Side-chain changes in a nanobody against ribosomal protein bS6

The binding site on bS6, a small ribosomal subunit protein from Clostridia, mixes hydrophobic and charged side chains on adjacent strands. A binder must cover the former without burying the latter unpaired. All structures and binding outcomes described here are computed rather than measured.

Target sequence: MEKVINSYETLFIADVTGGEEATKATVAKFTDIIAKNAEIVEIADWGKRRLAYPINDMPEGYYTVVTFKSEPAFPAELERLYNIDESVMRSMVIKLEYEAVAKAEAAPAEEAPVEETAAEAAPAAEETVEAPATEATAE

Starting nanobody: QLQLVESGGGLVQAGGSMRLSCAASGTIRYFEVGWHRQAPGKQRELVAKILYGLPDYDDSVKGRFTISRDNTKNTVYLQMNSLKVEDTAVYYCAAEDMRVEGVVYWGQGTQVTVSS

Numbering is sequential along each chain and follows no antibody scheme. Each design derives from the parent sequence, the best one up to that point.

(1) The first design has isoleucine in place of Arg29 (CDR1), phenylalanine in place of Lys49 (CDR2) and glycine in place of Met98 (CDR3). Arg29 forms a salt bridge with target Glu9 and a hydrogen bond to target Tyr98. Lys49 lies against target Tyr53, and Met98 against target Trp46, Arg49 and Tyr63. Predicted binding suffers, and no reliable pose emerges. Any of the three changes could be responsible, and none is kept.

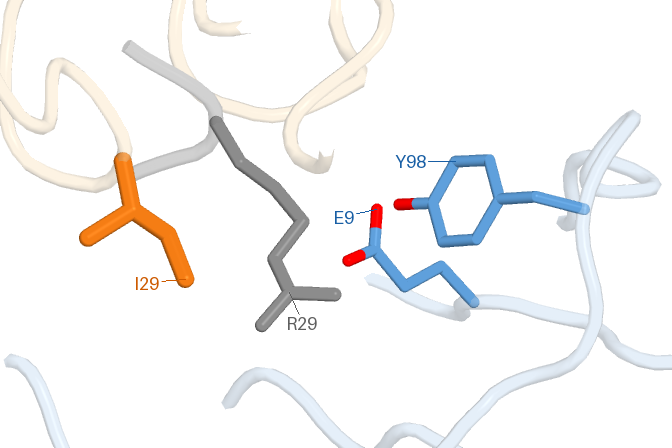
Isoleucine in place of Arg29 near target Glu9 and Tyr98, with the old side chain gray, the new one orange and target residues blue. Each close-up shows one of several predicted models, with close polar atoms joined by dashes; the description keeps to bonds found in a majority of the models.

(2) Two changes are made: phenylalanine in place of both Asp58 (CDR2), which grazes target Ile55, and Arg99 (CDR3), which rests on target Trp46. The computed outcome is a decline in binding. Without a dependable pose the cause is unclear, and both are discarded.

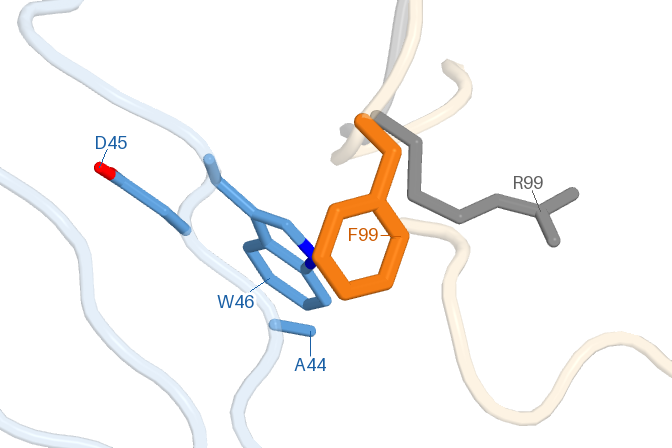
Phenylalanine in place of Arg99, overlaid on the earlier pose, with target Ala44, Asp45 and Trp46.

(3) Carrying phenylalanine in place of Tyr57, a CDR2 residue that brushes target Ile55, the binder is expected to attach with about equal firmness. The pose shifts but the contact stays marginal, suggesting that the hydroxyl contributes little. Tyr57 is retained.

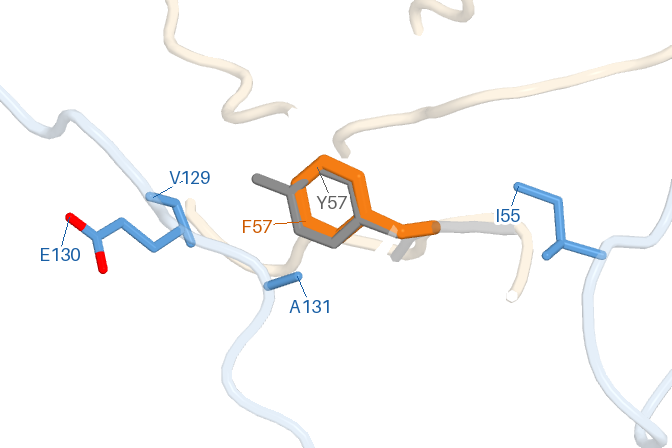
Phenylalanine in place of Tyr57, the old binder overlaid on the new pose, with target Ile55, Val129, Glu130 and Ala131.

(4) Aspartate in place of Leu54 alters a CDR2 residue lying against target Arg90 and Met92. The outcome is a predicted loss of binding, with no trustworthy pose. Although aspartate could pair with arginine, it probably covers this nonpolar surface poorly and is costly to bury. Leu54 stays.

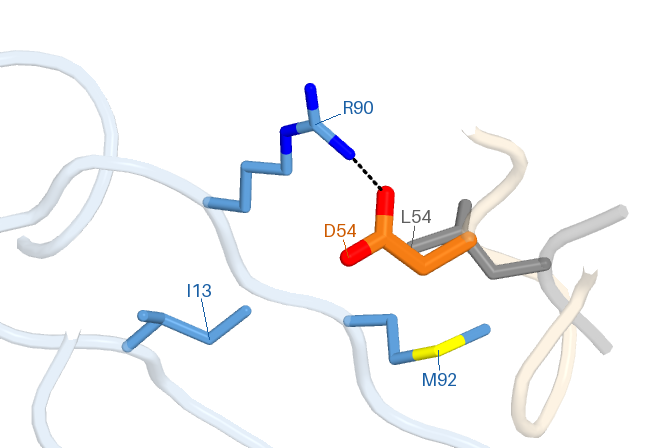
Aspartate in place of Leu54, with target Ile13, Arg90 and Met92.

(5) This design combines phenylalanine in place of Leu51 (CDR2), which contacts target Leu11 and Trp46, with arginine in place of Tyr105 (CDR3), which has no consistent partner. Modelled binding suffers, and the pose is uncertain. The ring may crowd the space that leucine fills, but its effect is not isolated. Neither change is kept.

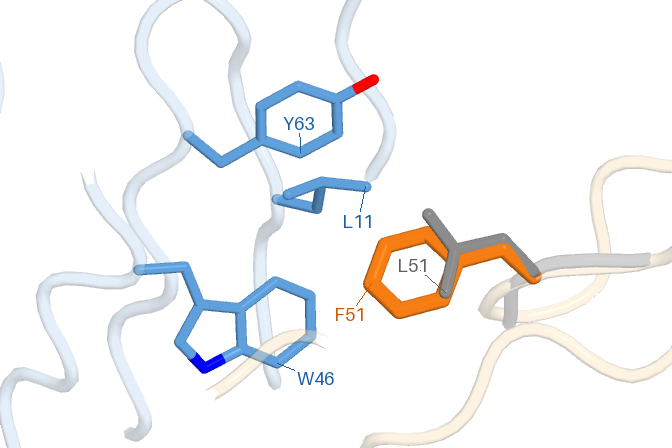
Phenylalanine in place of Leu51, overlaid on the earlier pose, with target Leu11, Trp46 and Tyr63.

(6) The binder receives asparagine in place of Thr27 (CDR1) and leucine in place of Tyr52 (CDR2). Thr27 makes no lasting contact, while Tyr52 hydrogen-bonds to target Glu9 and meets target Trp46, Val65, Met92 and Ile94. The predicted outcome is an improvement. In a shifted pose, Leu52 keeps those neighbors except Ile94 but has no hydrogen bond, and Asn27 skims the target's C-terminal tail. Binder Glu96 gains a hydrogen bond to the backbone of target Ala52. Leucine may fit the hydrophobic patch more easily, though neither change can be credited alone. Both enter the parent sequence.

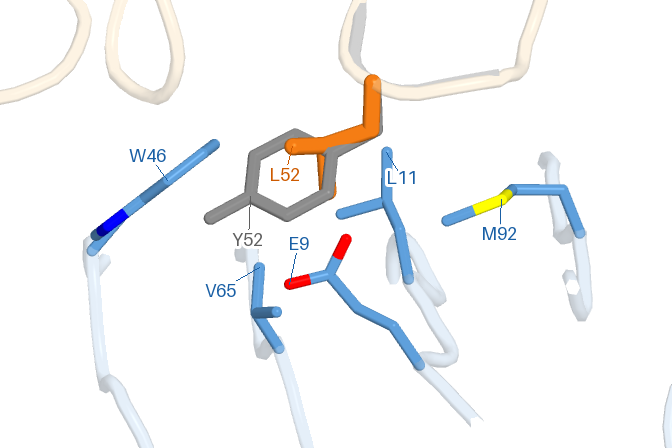
Leucine in place of Tyr52, the old binder overlaid on the new pose, with target Glu9, Leu11, Trp46, Val65 and Met92.

(7) With threonine in place of Pro55, a CDR2 residue in faint contact with target Arg90, the binder is predicted to attach more firmly. Thr55 forms a backbone hydrogen bond with Arg90. As the pose adjusts, binder Tyr30 gains a hydrogen bond to target Glu9, and binder Glu96 loses its recently acquired contacts. Removing the proline ring plausibly frees the backbone to approach the target. Thr55 is carried forward.

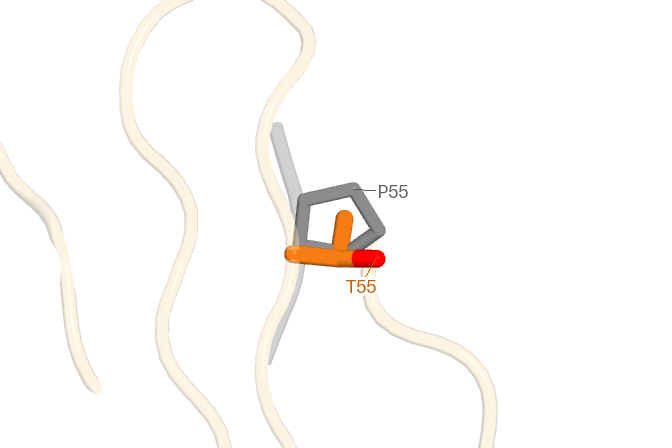
Threonine in place of Pro55, the old binder overlaid on the new pose, with no target residue near enough to draw.

(8) Leucine in place of Arg29 accompanies serine in place of Lys49. In the parent sequence, Arg29 pairs with target Glu9 and Lys49 now rests on target Ile55. The outcome is a large computed loss of binding, without a reliable pose. Two positive charges disappear together, so their roles cannot be separated. Both changes are dropped.

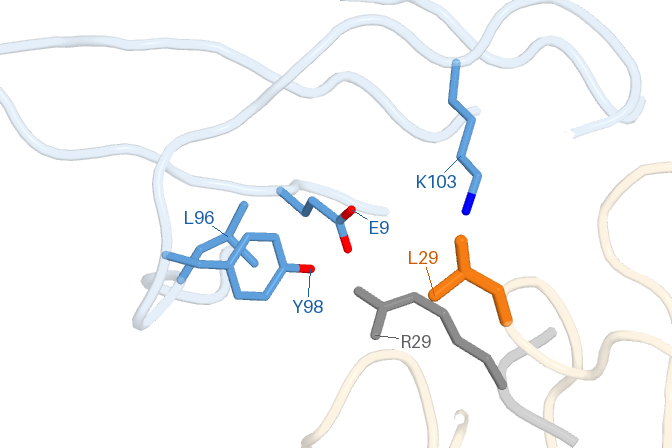
Leucine in place of Arg29, with target Glu9, Leu96, Tyr98 and Lys103.

(9) With arginine in place of Leu52, which now sits against target Leu11 and Met92, predicted binding suffers. Arg52 forms a salt bridge with target Glu9 and touches target Trp46 and Met92, but leaves Leu11. The pose moves, and binder Tyr30 loses its bond to Glu9. The new charge pair apparently fails to repay what it displaces. Leu52 stays.

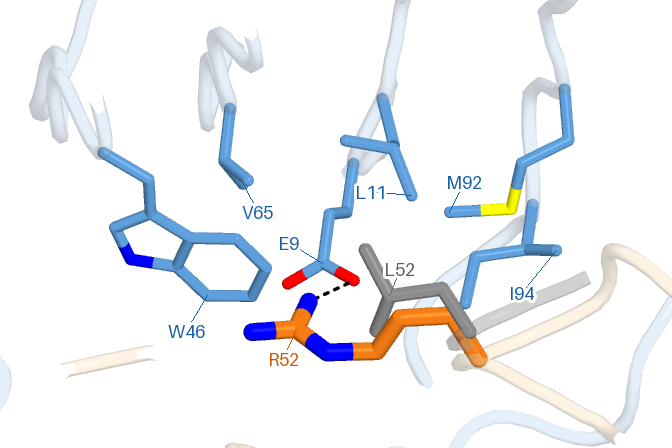
Arginine in place of Leu52, with target Glu9, Leu11, Trp46, Val65, Met92 and Ile94.

(10) A single change is made: asparagine in place of Lys49, which contacts target Ile55. The modelled outcome is a steep decline, with no dependable pose. Lysine's length, charge or both seem important, and its removal could also explain design 8. Lys49 is retained.

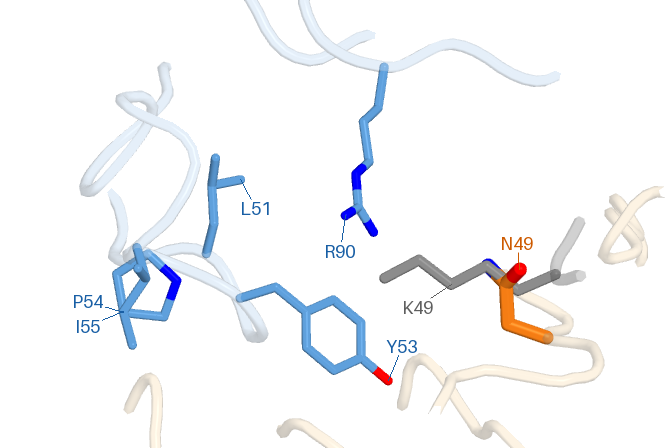
Asparagine in place of Lys49, with target Leu51, Tyr53, Pro54, Ile55 and Arg90.

(11) This design carries tyrosine in place of Leu54, which covers target Leu11, Arg90 and Met92, and glutamine in place of Glu96 (CDR3), which pairs with target Arg49. It is expected to attach far less firmly. In the altered pose, Tyr54 misses Leu11, Gln96 has no stable partner, and binder Asp56 loses its salt bridge to Arg90. Losing two charge pairs may account for the result. Neither change is kept.

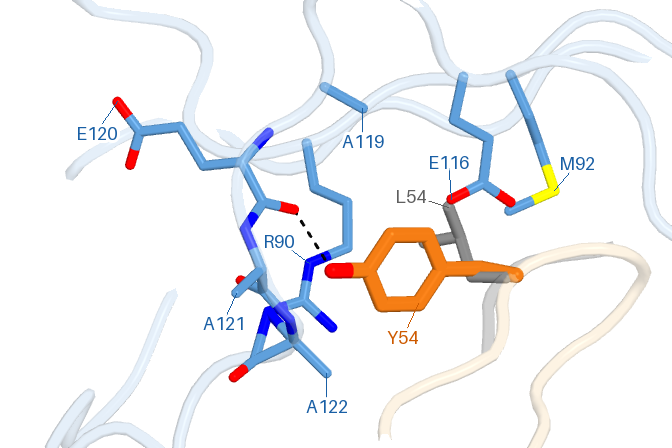
Tyrosine in place of Leu54, the old binder overlaid on the new pose, with target Arg90, Met92, Glu116 and Ala119 to Ala122.

(12) Alanine in place of Gly53 modifies a CDR2 residue that scarcely reaches target Met92 and Ile94. The outcome is a predicted gain in binding. Ala53 settles against Met92, its methyl group probably filling a small hydrophobic gap. It joins the parent sequence.

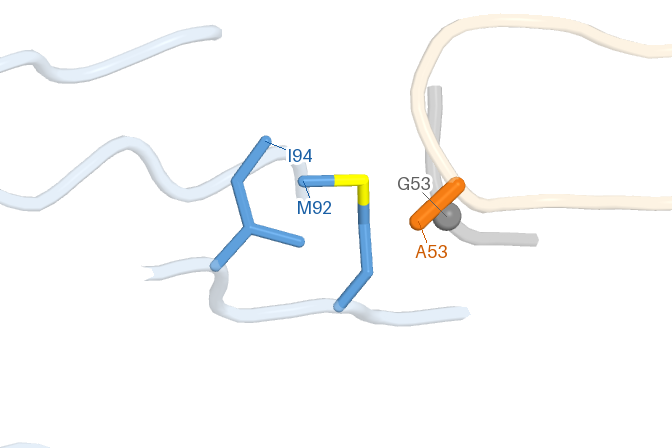
Alanine in place of Gly53, with target Met92 and Ile94.

(13) Three changes come together: tyrosine in place of Arg29, tyrosine in place of Phe31 (CDR1) and lysine in place of Val103 (CDR3). Of the old residues, only Arg29 has a steady contact, its salt bridge to target Glu9. Computed binding improves. The pose shifts, and Tyr29 both lies against Glu9 and hydrogen-bonds to it. Tyr31 has no regular partner, while Lys103 grazes target Glu120 and Ala121. A neutral donor thus appears adequate for Glu9, although the gain cannot be assigned to one change. All three are kept.

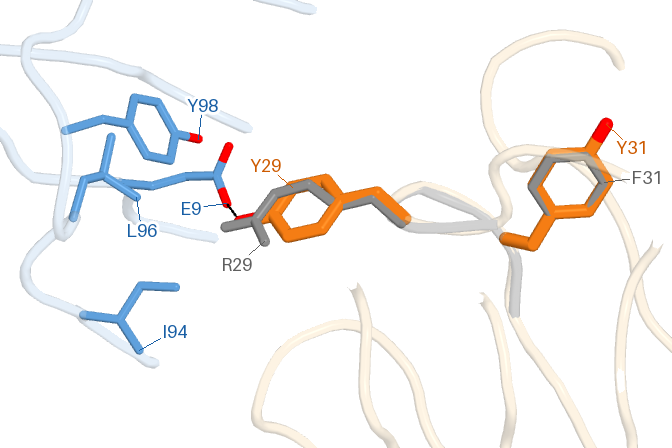
Tyrosine in place of both Arg29 and Phe31, the old binder overlaid on the new pose, with target Glu9, Ile94, Leu96 and Tyr98.

(14) The binder receives isoleucine in place of Arg99, which rests on target Trp46. The predicted outcome is a decline. In a changed pose, Ile99 only brushes target Trp46 and Arg49. A short, branched side chain likely cannot lie across the indole as arginine can. Arg99 stays.

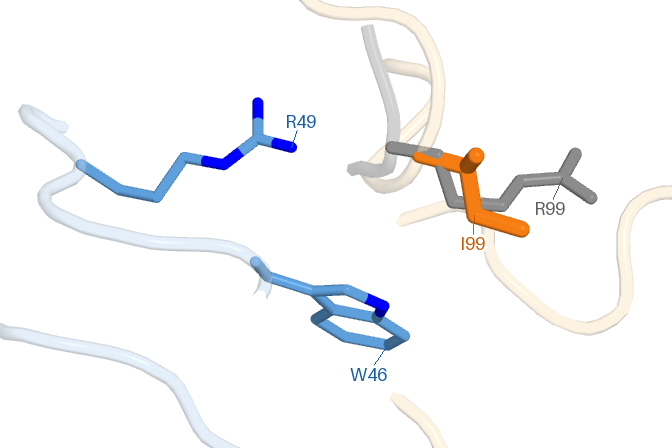
Isoleucine in place of Arg99, the old binder overlaid on the new pose, with target Trp46 and Arg49.

(15) This design has aspartate in place of Lys49, isoleucine in place of Leu51 and phenylalanine in place of Leu54. Lys49 now only skims target Ala52. Leu51 contacts target Leu11, Trp46 and Tyr63, and Leu54 contacts target Leu11, Arg90 and Met92. The binder is expected to attach far less firmly. In the shifted pose, Asp49 meets target Ala52 and Tyr53, and Phe54 adds target Ile13 and Ser91. However, Ile51 keeps only Trp46, and binder Thr55 loses its backbone hydrogen bond. These losses or the charge reversal may outweigh the added contacts. None of the changes is kept.

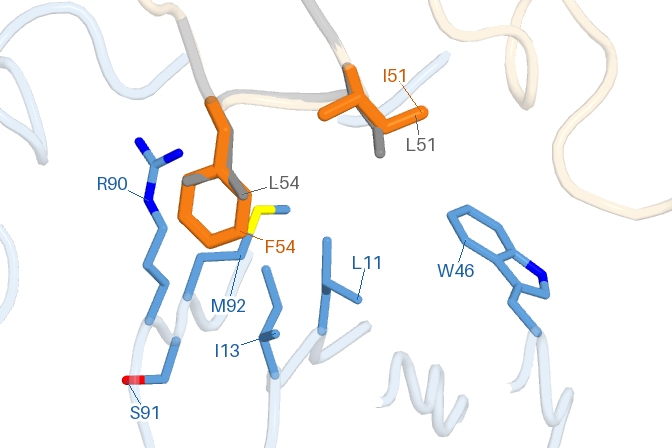
Phenylalanine in place of Leu54 and isoleucine in place of Leu51, the old binder overlaid on the new pose, with target Leu11, Ile13, Trp46, Arg90, Ser91 and Met92.

Design 13 is the best overall. It is predicted to bind far better than the starting nanobody, with moderate confidence in its interface. Its new residues are Asn27, Tyr29, Tyr31, Leu52, Ala53, Thr55 and Lys103.

Final sequence: QLQLVESGGGLVQAGGSMRLSCAASGNIYYYEVGWHRQAPGKQRELVAKILLALTDYDDSVKGRFTISRDNTKNTVYLQMNSLKVEDTAVYYCAAEDMRVEGKVYWGQGTQVTVSS

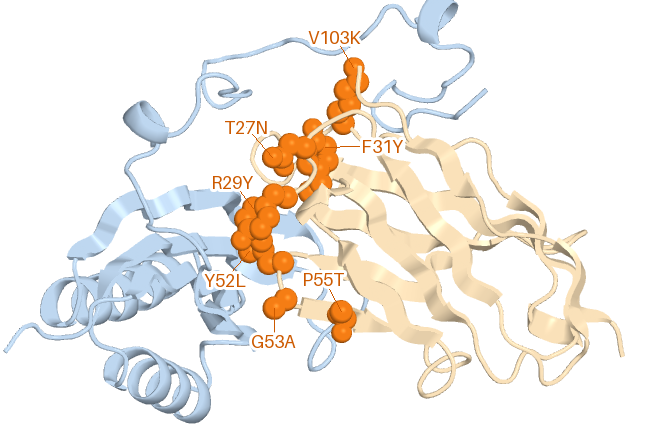
The final complex, with the target pale blue, the binder pale orange and side chains that differ from the start as orange spheres.

The predictions favor a compact aliphatic stretch in CDR2, with Leu51, Leu52, Ala53 and Leu54 covering the surface around target Leu11 and Met92. Polar partners surround it: binder Tyr29 and Tyr30 hydrogen-bond to target Glu9, binder Thr55 and Asp56 engage target Arg90, and binder Glu101 pairs with target Arg49. The long side chains of binder Met98 and Arg99 cover target Trp46.

On the binder, the predictions disfavor arginine at 52, aspartate at 54, proline at 55 and isoleucine at 99. Aromatic rings at 51 or 54 also fare poorly, though they appear only alongside other changes. Lys49 is best retained: every design lacking it is predicted to bind less well, although its slight contact in the final model does not explain why.